This site on a bacterial glycerophosphodiester phosphodiesterase poses a problem of mixed chemistry. Its few leucines lie among acidic and basic side chains, so a binder has to cover nonpolar surface while accommodating charges of both signs.

Target sequence: MEHEGNNQGKIVIVFGHQGAPGYAPENTLLSFEEGVRRGADWLELDVHRVAGELLVIHDYRLDRTTNGKGIIYHQPPDLIRSLDAGRGEKIPFLYEVFDLVNRRAGLNIELKSSGTAEPVMKLIDKYIQNQKWTLSQFRISSFNHPELKKIREMNSDIKIGILMYGIPLDLDQIIHILKPDSIHIGIEFINREIVELIHSKNLKVFVYTVNHPEDVKWMLDLQVDGVFTDYPDRVKQVMGKQ

The starting design is a helical minibinder of 73 residues: MRFYDMEEIASNVKNPYEARVLLRVYAERLKEEDDPEERKKIKKFLKLLKKRARKVAKRSGDVDIEEFFKEID

Co-folded model of the target and the binder:
Amino acid sequence: MEHEGNNQGKIVIVFGHQGAPGYAPENTLLSFEEGVRRGADWLELDVHRVAGELLVIHDYRLDRTTNGKGIIYHQPPDLIRSLDAGRGEKIPFLYEVFDLVNRRAGLNIELKSSGTAEPVMKLIDKYIQNQKWTLSQFRISSFNHPELKKIREMNSDIKIGILMYGIPLDLDQIIHILKPDSIHIGIEFINREIVELIHSKNLKVFVYTVNHPEDVKWMLDLQVDGVFTDYPDRVKQVMGKQ
Amino acid sequence: MRFYDMEEIASNVKNPYEARVLLRVYAERLKEEDDPEERKKIKKFLKLLKKRARKVAKRSGDVDIEEFFKEID
């Protein structure tokens, strides 16, 4: 689609999806550092609770991204930490990501399993209190809306992003309960009508996963507020060329 | 990268694993960089990181740090 009109200087927030998987193994410290280096405003990561630990990995299984096999909840954390998550990287503990990033980018923490809300908020509170992070540098997202409700019950001010495949008929009730900052929608579902609907609710719309330069341009034309990308520098480059 | 930011980042490295990550990223960045001024900054940062890495490796008993330096050079 040809770009026309007053989309001059449109800027999207750049979320490094799992860091920068275009350049390093997803959800690893190496990927998060690549995300910072390549200009991500925020880094997105996936967290599961396993035997009382918060582990940073997308899947509930080890098979796709590591040299291990099986369901992560059935494995002791020490074994999981011994695995190669690509190029010699470990599956991180969540606190290791906080330490590495060291307030150089915001963190969008996607809750992947039940029981993550409380320990995630506890870790955030600790780092705000003791490590100079600020609440505004954190965003919590999930498809598990009840888990997001637990987050909101624990903290009235933290940014919540609601992940959805499509727009539910009861959207207003969900917004009332969760009081989100943003709605996160897949690129295959996004269109101008949905962007306008979300904006009419005074919410931001973020789109995942946006990698191709033409799709970045399309998101700018739609006036989305942010994108999750495997290539943060590519998004910055497209924005600089407008 | 500003000089002040480099010293702050290096001084806050807490363990050998974090040090190795930073060293890998910026050693690769140096190989990609053609601008003499940027190369000078990156080389300085790598020196700071190696110095810090030796310090945290000694405290933690990580005996392989010097071999790692050879791998990234």

All structures and binding changes here are computed, reflecting how a prediction rates each variant's interface, and none is measured. Mutations are in the binder, and each mutant is compared with the parent sequence, the best design up to that point.

## Mutant 1

N12H+V21A+E28D is expected to reduce affinity. Val21, on binder helix 2, covers target Leu29 and Leu30, whereas alanine reaches only Leu29. Binder Tyr17 also loses target Leu29 and Glu89. His12 settles against target Asn102, and Asp28 stays near the like charge of target Glu34. Thinner packing over the leucines may contribute to the decline.

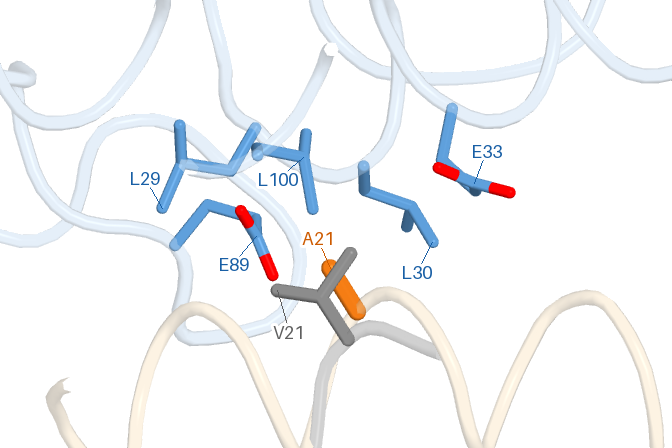
V21A beside target Leu29 and Leu30, with the old side chain gray, the new one orange and target residues blue. Only one of the repeated predictions is pictured each time, with dashes for its possible hydrogen bonds; the text counts only contacts that most of the models share.

## Mutant 2

With E8A+R24Y, the modelled interface deteriorates sharply. Binder Arg24 lies on target Leu30, hydrogen-bonds to the Arg87 backbone and forms a salt bridge with Glu89. Tyrosine keeps Leu30 and bonds to Arg87, but cannot supply the charge pair. Ala8 gives up only a marginal contact with target Arg103, making position 24 the likelier cause.

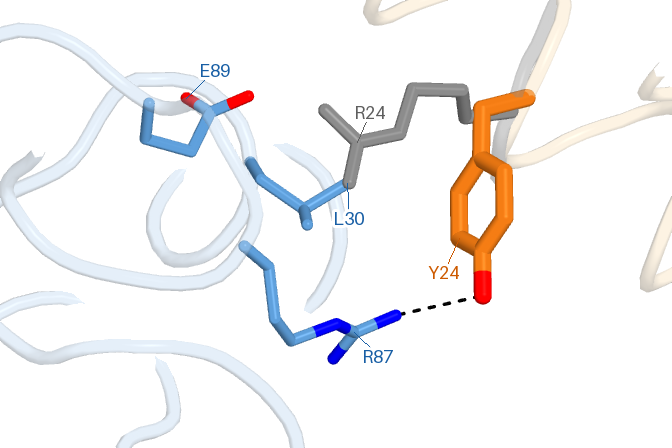
R24Y with target Leu30, Arg87 and Glu89.

## Mutant 3

K14R+E18K+R24H+V25K is predicted to destabilize the complex severely. No reliable binding mode emerges, so new contacts cannot be read. In the parent sequence, these positions meet target Asp99, Leu100, Glu89 and Glu33, respectively, so the mutations disturb much of the interface at once.

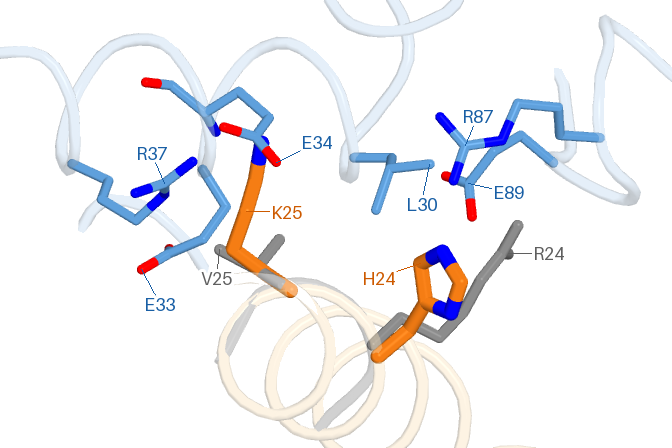
V25K and R24H laid onto the parent's pose, near target Leu30, Glu33, Glu34 and Glu89.

## Mutant 4

I9T+R59E is expected to enhance affinity, and becomes the parent sequence. On binder helix 1, Ile9 rests against target Arg104, which the smaller threonine only grazes, while binder Asn12 gains a hydrogen bond to the target's Asp99 backbone. Position 59, on helix 3, makes no lasting target contact in either form. The contacts do not clearly explain the gain.

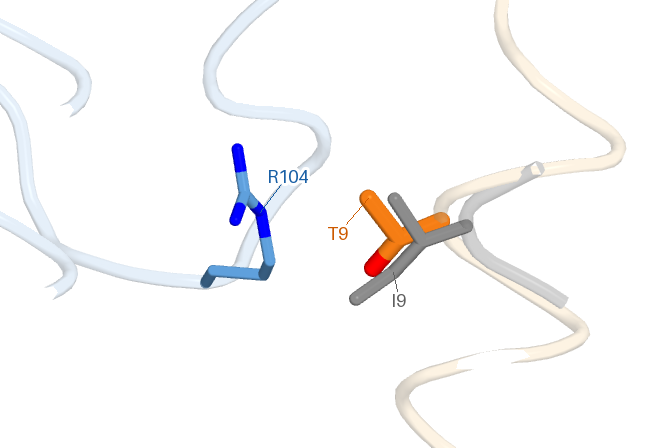
I9T next to target Arg104.

## Mutant 5

The modelled interface deteriorates with L22H+R24Q. His22 preserves the leucine's packing against target Glu33 and Leu100 and adds a hydrogen bond to Glu33. Gln24 retains target Leu30 but loses the links to Arg87 and Glu89, a loss that may outweigh the new bond.

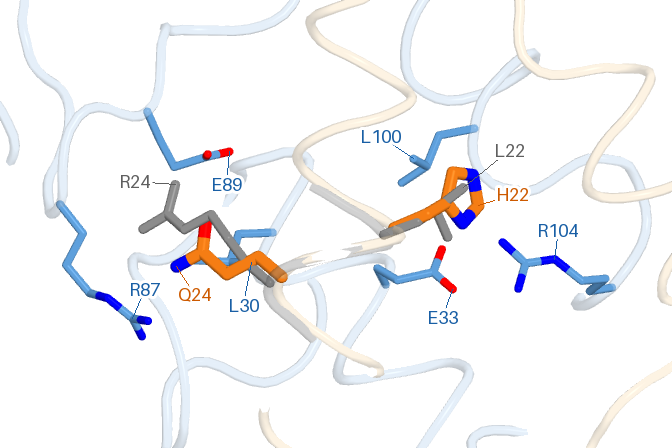
L22H and R24Q among target Leu30, Glu33, Arg87, Glu89 and Leu100.

## Mutant 6

For N12H+V25N+R29Q, a large drop in affinity is expected, and the prediction finds no dependable placement for the binder. The parent's Asn12 bonds to target Asp99, its Val25 lies across target Glu33, Glu34 and Arg37, and its Arg29 also meets Arg37. Asparagine favors helices poorly and may be an awkward substitute at position 25, though its effect is not isolated.

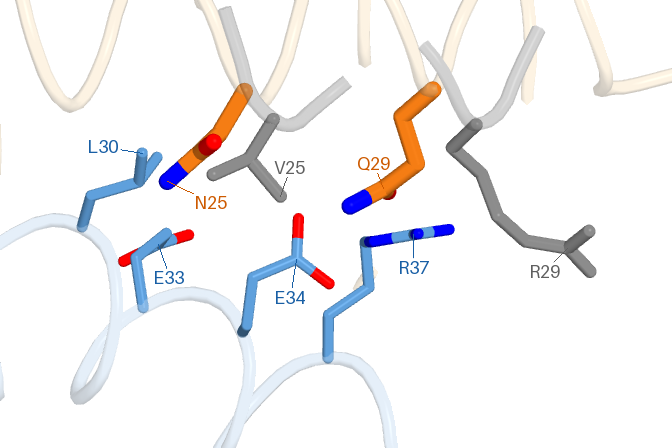
V25N and R29Q near target Glu33, Glu34 and Arg37.

## Mutant 7

Y4F+E18I+R29Y is predicted to stabilize the complex, and all three mutations carry forward. Binder Glu18 sits near the like charge of target Asp99, whereas isoleucine packs against Asp99 and Leu100. Tyr29 keeps the contact with target Arg37 without opposing its positive charge. Phe4, in the binder's opening loop, reaches target Arg104, where tyrosine had no steady contact. Relieved repulsion and added packing plausibly share the credit.

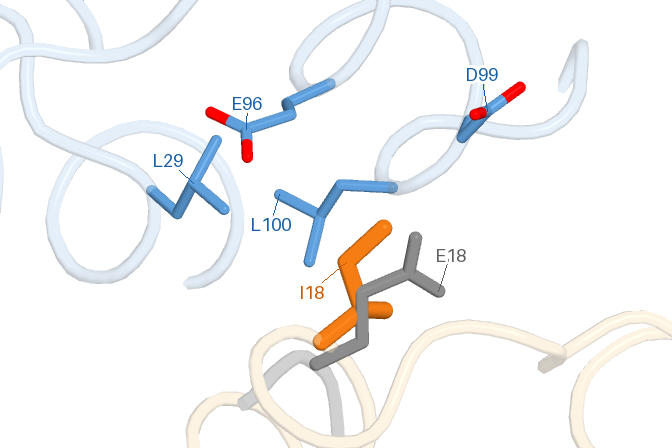
E18I beside target Asp99 and Leu100.

## Mutant 8

E8D+L22S leaves predicted affinity essentially unchanged, and the parent sequence stays. Asp8 preserves the salt bridge to target Arg103 and adds a hydrogen bond to Asn102. Ser22 trades packing on target Glu33 and Leu100 for a hydrogen bond to Glu33. The gains and losses may cancel.

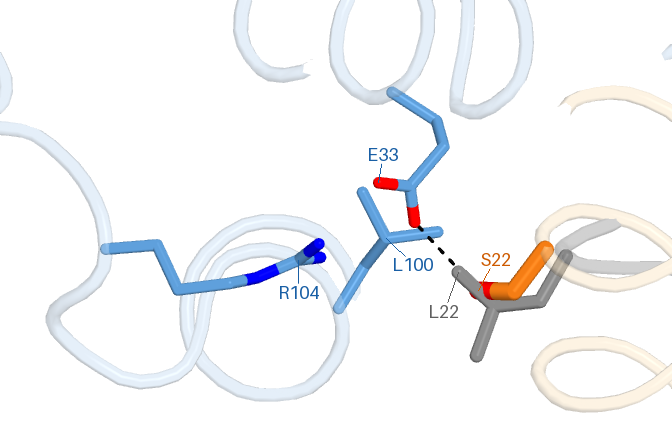
L22S with target Glu33 and Leu100.

## Mutant 9

E8S+N12Y+Y29H+E32Y is expected to reduce affinity. Ser8 and Tyr32 abandon salt bridges to target Arg103 and Arg37, respectively. Tyr12 still touches target Asn102 but lacks the asparagine's hydrogen bond. His29 gains a bond to target Arg37, apparently too little to offset the lost polar contacts.

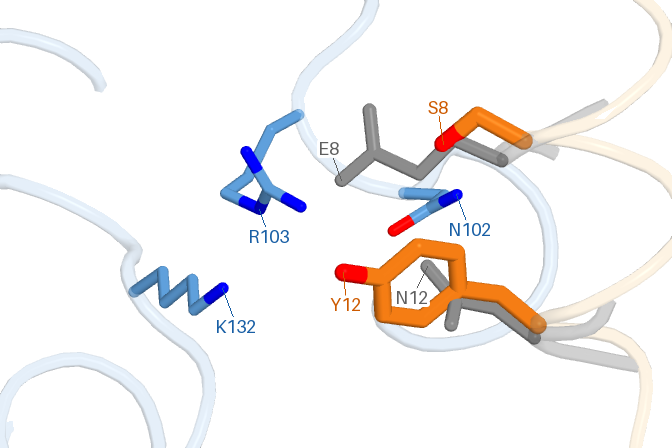
N12Y and E8S near target Asn102 and Arg103.

## Mutant 10

A marked deterioration of the modelled interface follows F4H+Y17E+I18V+L22V. Binder Tyr17 packs against target Leu29, Glu89 and Lys90 and hydrogen-bonds to the latter two, while glutamate merely brushes Lys90. His4 leaves target Arg104, and Val22 loses target Leu100, although Val18 keeps the isoleucine's partners. Binder Tyr26 also drops its bond to target Glu33. The damage is too widespread to assign to one mutation.

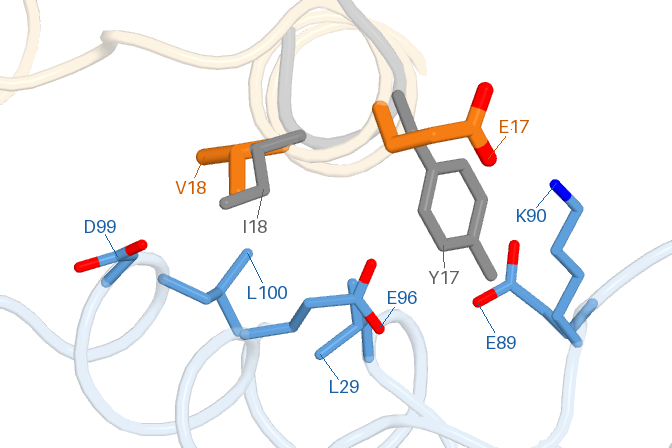
Y17E and I18V with target Leu29, Glu89, Lys90, Asp99 and Leu100.

## Mutant 11

T9D+Y17K+R24H is predicted to destabilize the complex substantially. Lys17 exchanges the tyrosine's contacts for a salt bridge to target Glu96, at the price of approaching positive Arg81. Asp9 loses the threonine's packing on target Arg104, and His24 retains only target Leu30. The new charge pair does not appear to cover these losses.

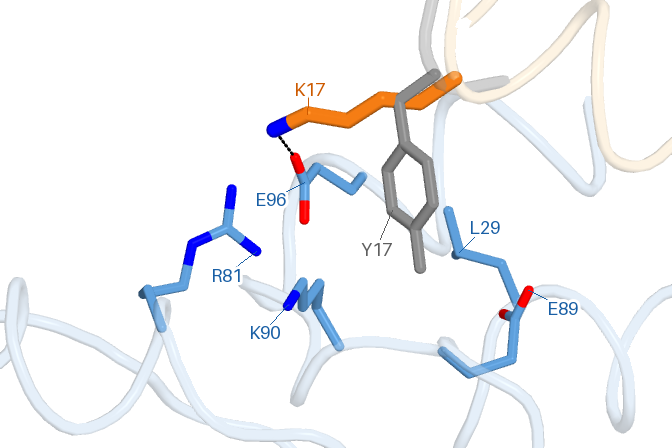
Y17K among target Leu29, Arg81, Glu89, Lys90 and Glu96.

## Mutant 12

Expected affinity falls steeply with R2Y+T9S+R24W+E32Q. Binder Arg2 touches target Arg37 and bonds to the backbones of Ala40 and Arg104, while tyrosine holds none of these. Ser9 only skims target Arg104, Trp24 keeps target Leu30 without the polar links, and Gln32 loses the salt bridge to target Arg37. Several anchors go together, which probably accounts for the size of the drop.

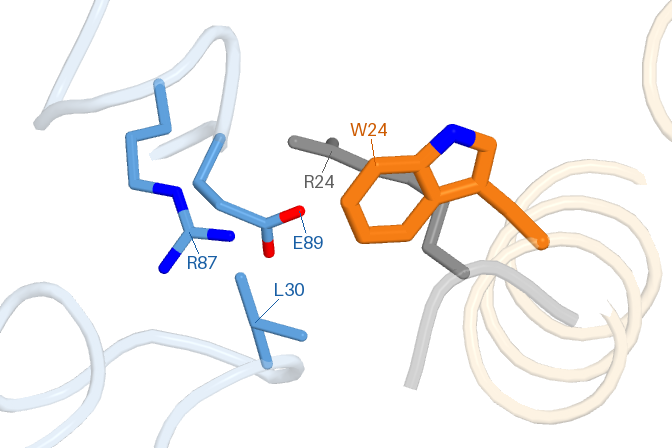
R24W beside target Leu30, Arg87 and Glu89.

## Mutant 13

The modelled interface is about as good with F4M+V21A+L22M+Y29Q as without, so the parent sequence is retained. Met4 loses target Arg104, and Ala21 loses target Leu30 and Leu100. Met22 and Gln29 keep their predecessors' partners. A new hydrogen bond from binder Asn15 to target Glu96 and wider packing by binder Val25 may compensate. Alanine at 21 is thus tolerable in some settings.

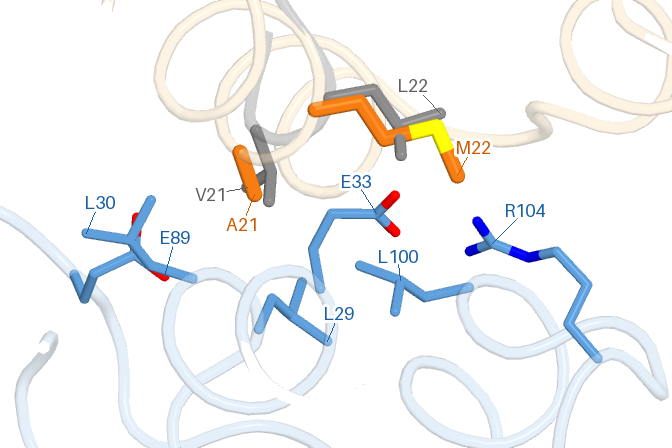
V21A and L22M near target Leu29, Leu30, Glu33 and Leu100.

## Mutant 14

R2I+E8D+Y17D+E67A improves the modelled interface and becomes the parent sequence. Ile2 gives up the arginine's contacts, but neighboring Met1 forms a backbone hydrogen bond with target Arg37. Asp8 keeps target Arg103, binder Lys14 regains its salt bridge to target Asp99, and position 67 stays clear of the target.

Asp17 sheds the tyrosine's contacts and lies near the like charge of target Glu96, while binder Arg24 loses its bond to target Arg87. The contacts explain this gain poorly. Tyr17 is evidently replaceable here, but aspartate itself need not be helpful.

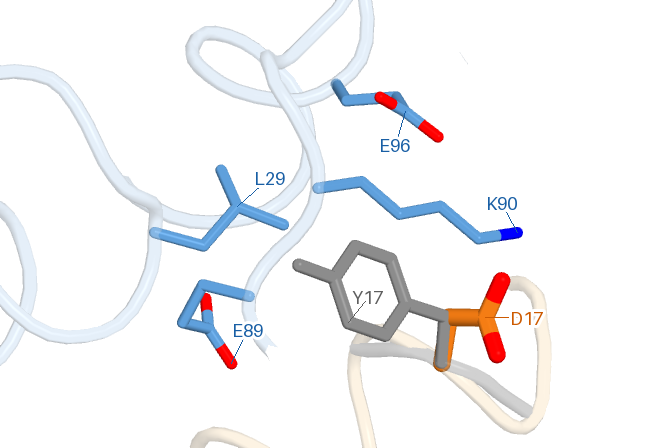
Y17D with target Leu29, Glu89, Lys90 and Glu96.

## Mutant 15

F4E+R24Y+Y26D is expected to reduce affinity. Glu4 loses the phenylalanine's packing on target Val36 and Arg104, and nearby binder residues Met1, Asp8 and Thr9 lose contacts too. Asp26 swaps the tyrosine's packing and its bond to target Glu33 for a salt bridge to Arg37. Tyr24 keeps target Leu30 and adds a bond to Arg87. Losing aromatic packing seems to cost more than these polar contacts return.

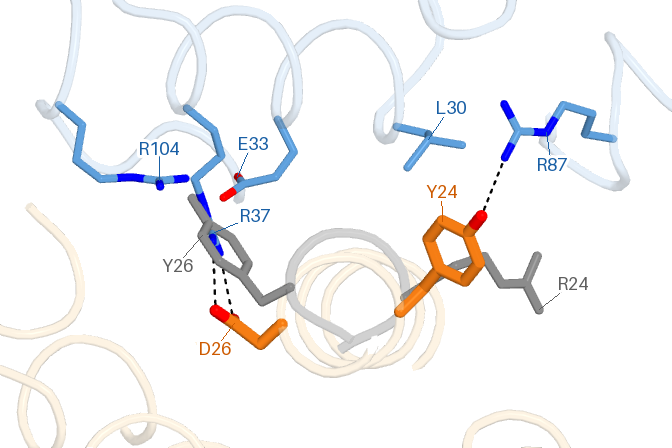
Y26D and R24Y among target Leu30, Glu33, Arg37 and Arg87.

## What the predictions favor

The best design is mutant 14, whose confidently modelled interface is predicted to be far better than the starting one. It carries R2I+Y4F+E8D+I9T+Y17D+E18I+R29Y+R59E+E67A.

Final sequence: MIFFDMEDTASNVKNPDIARVLLRVYAEYLKEEDDPEERKKIKKFLKLLKKRARKVAKESGDVDIEAFFKEID

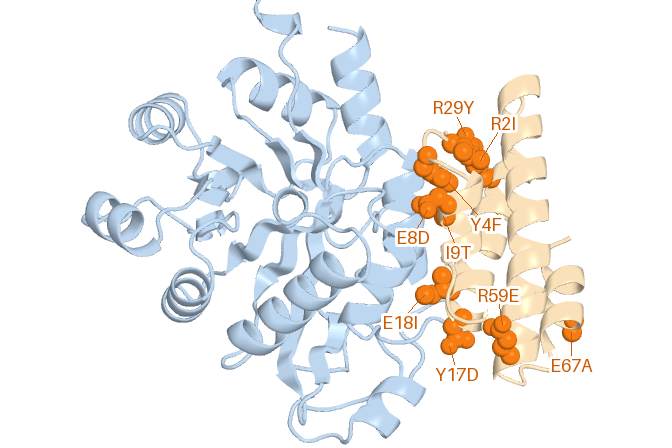
The final complex, with the target pale blue, the binder pale orange and side chains that differ from the start as orange spheres.

Because mutations always come in groups, these preferences are inferences. Binder helix 2 carries the center of the interface, where the predictions favor nonpolar side chains at 18, 21, 22 and 25 over target Leu29, Leu30, Leu100 and Glu33. Positions 21 and 22 have some latitude. Aromatic rings suit the target's arginines, with Phe4 against Arg104, and Tyr26 and Tyr29 against Arg37.

Around this center, the favored design pairs opposite charges: binder Asp8 with target Arg103, Lys14 with target Asp99, Glu28 with target Arg87, and Glu32 with target Arg37 and Arg38. Binder Asn12 and Arg24 are worth keeping, since every mutant replacing either fares worse, although Arg24 ends up only packing on target Leu30.

The predictions discourage stripping several anchors at once or trading broad packing for a lone salt bridge. They also suggest avoiding an acid at binder position 18, beside target Asp99, and a base at position 29, beside target Arg37.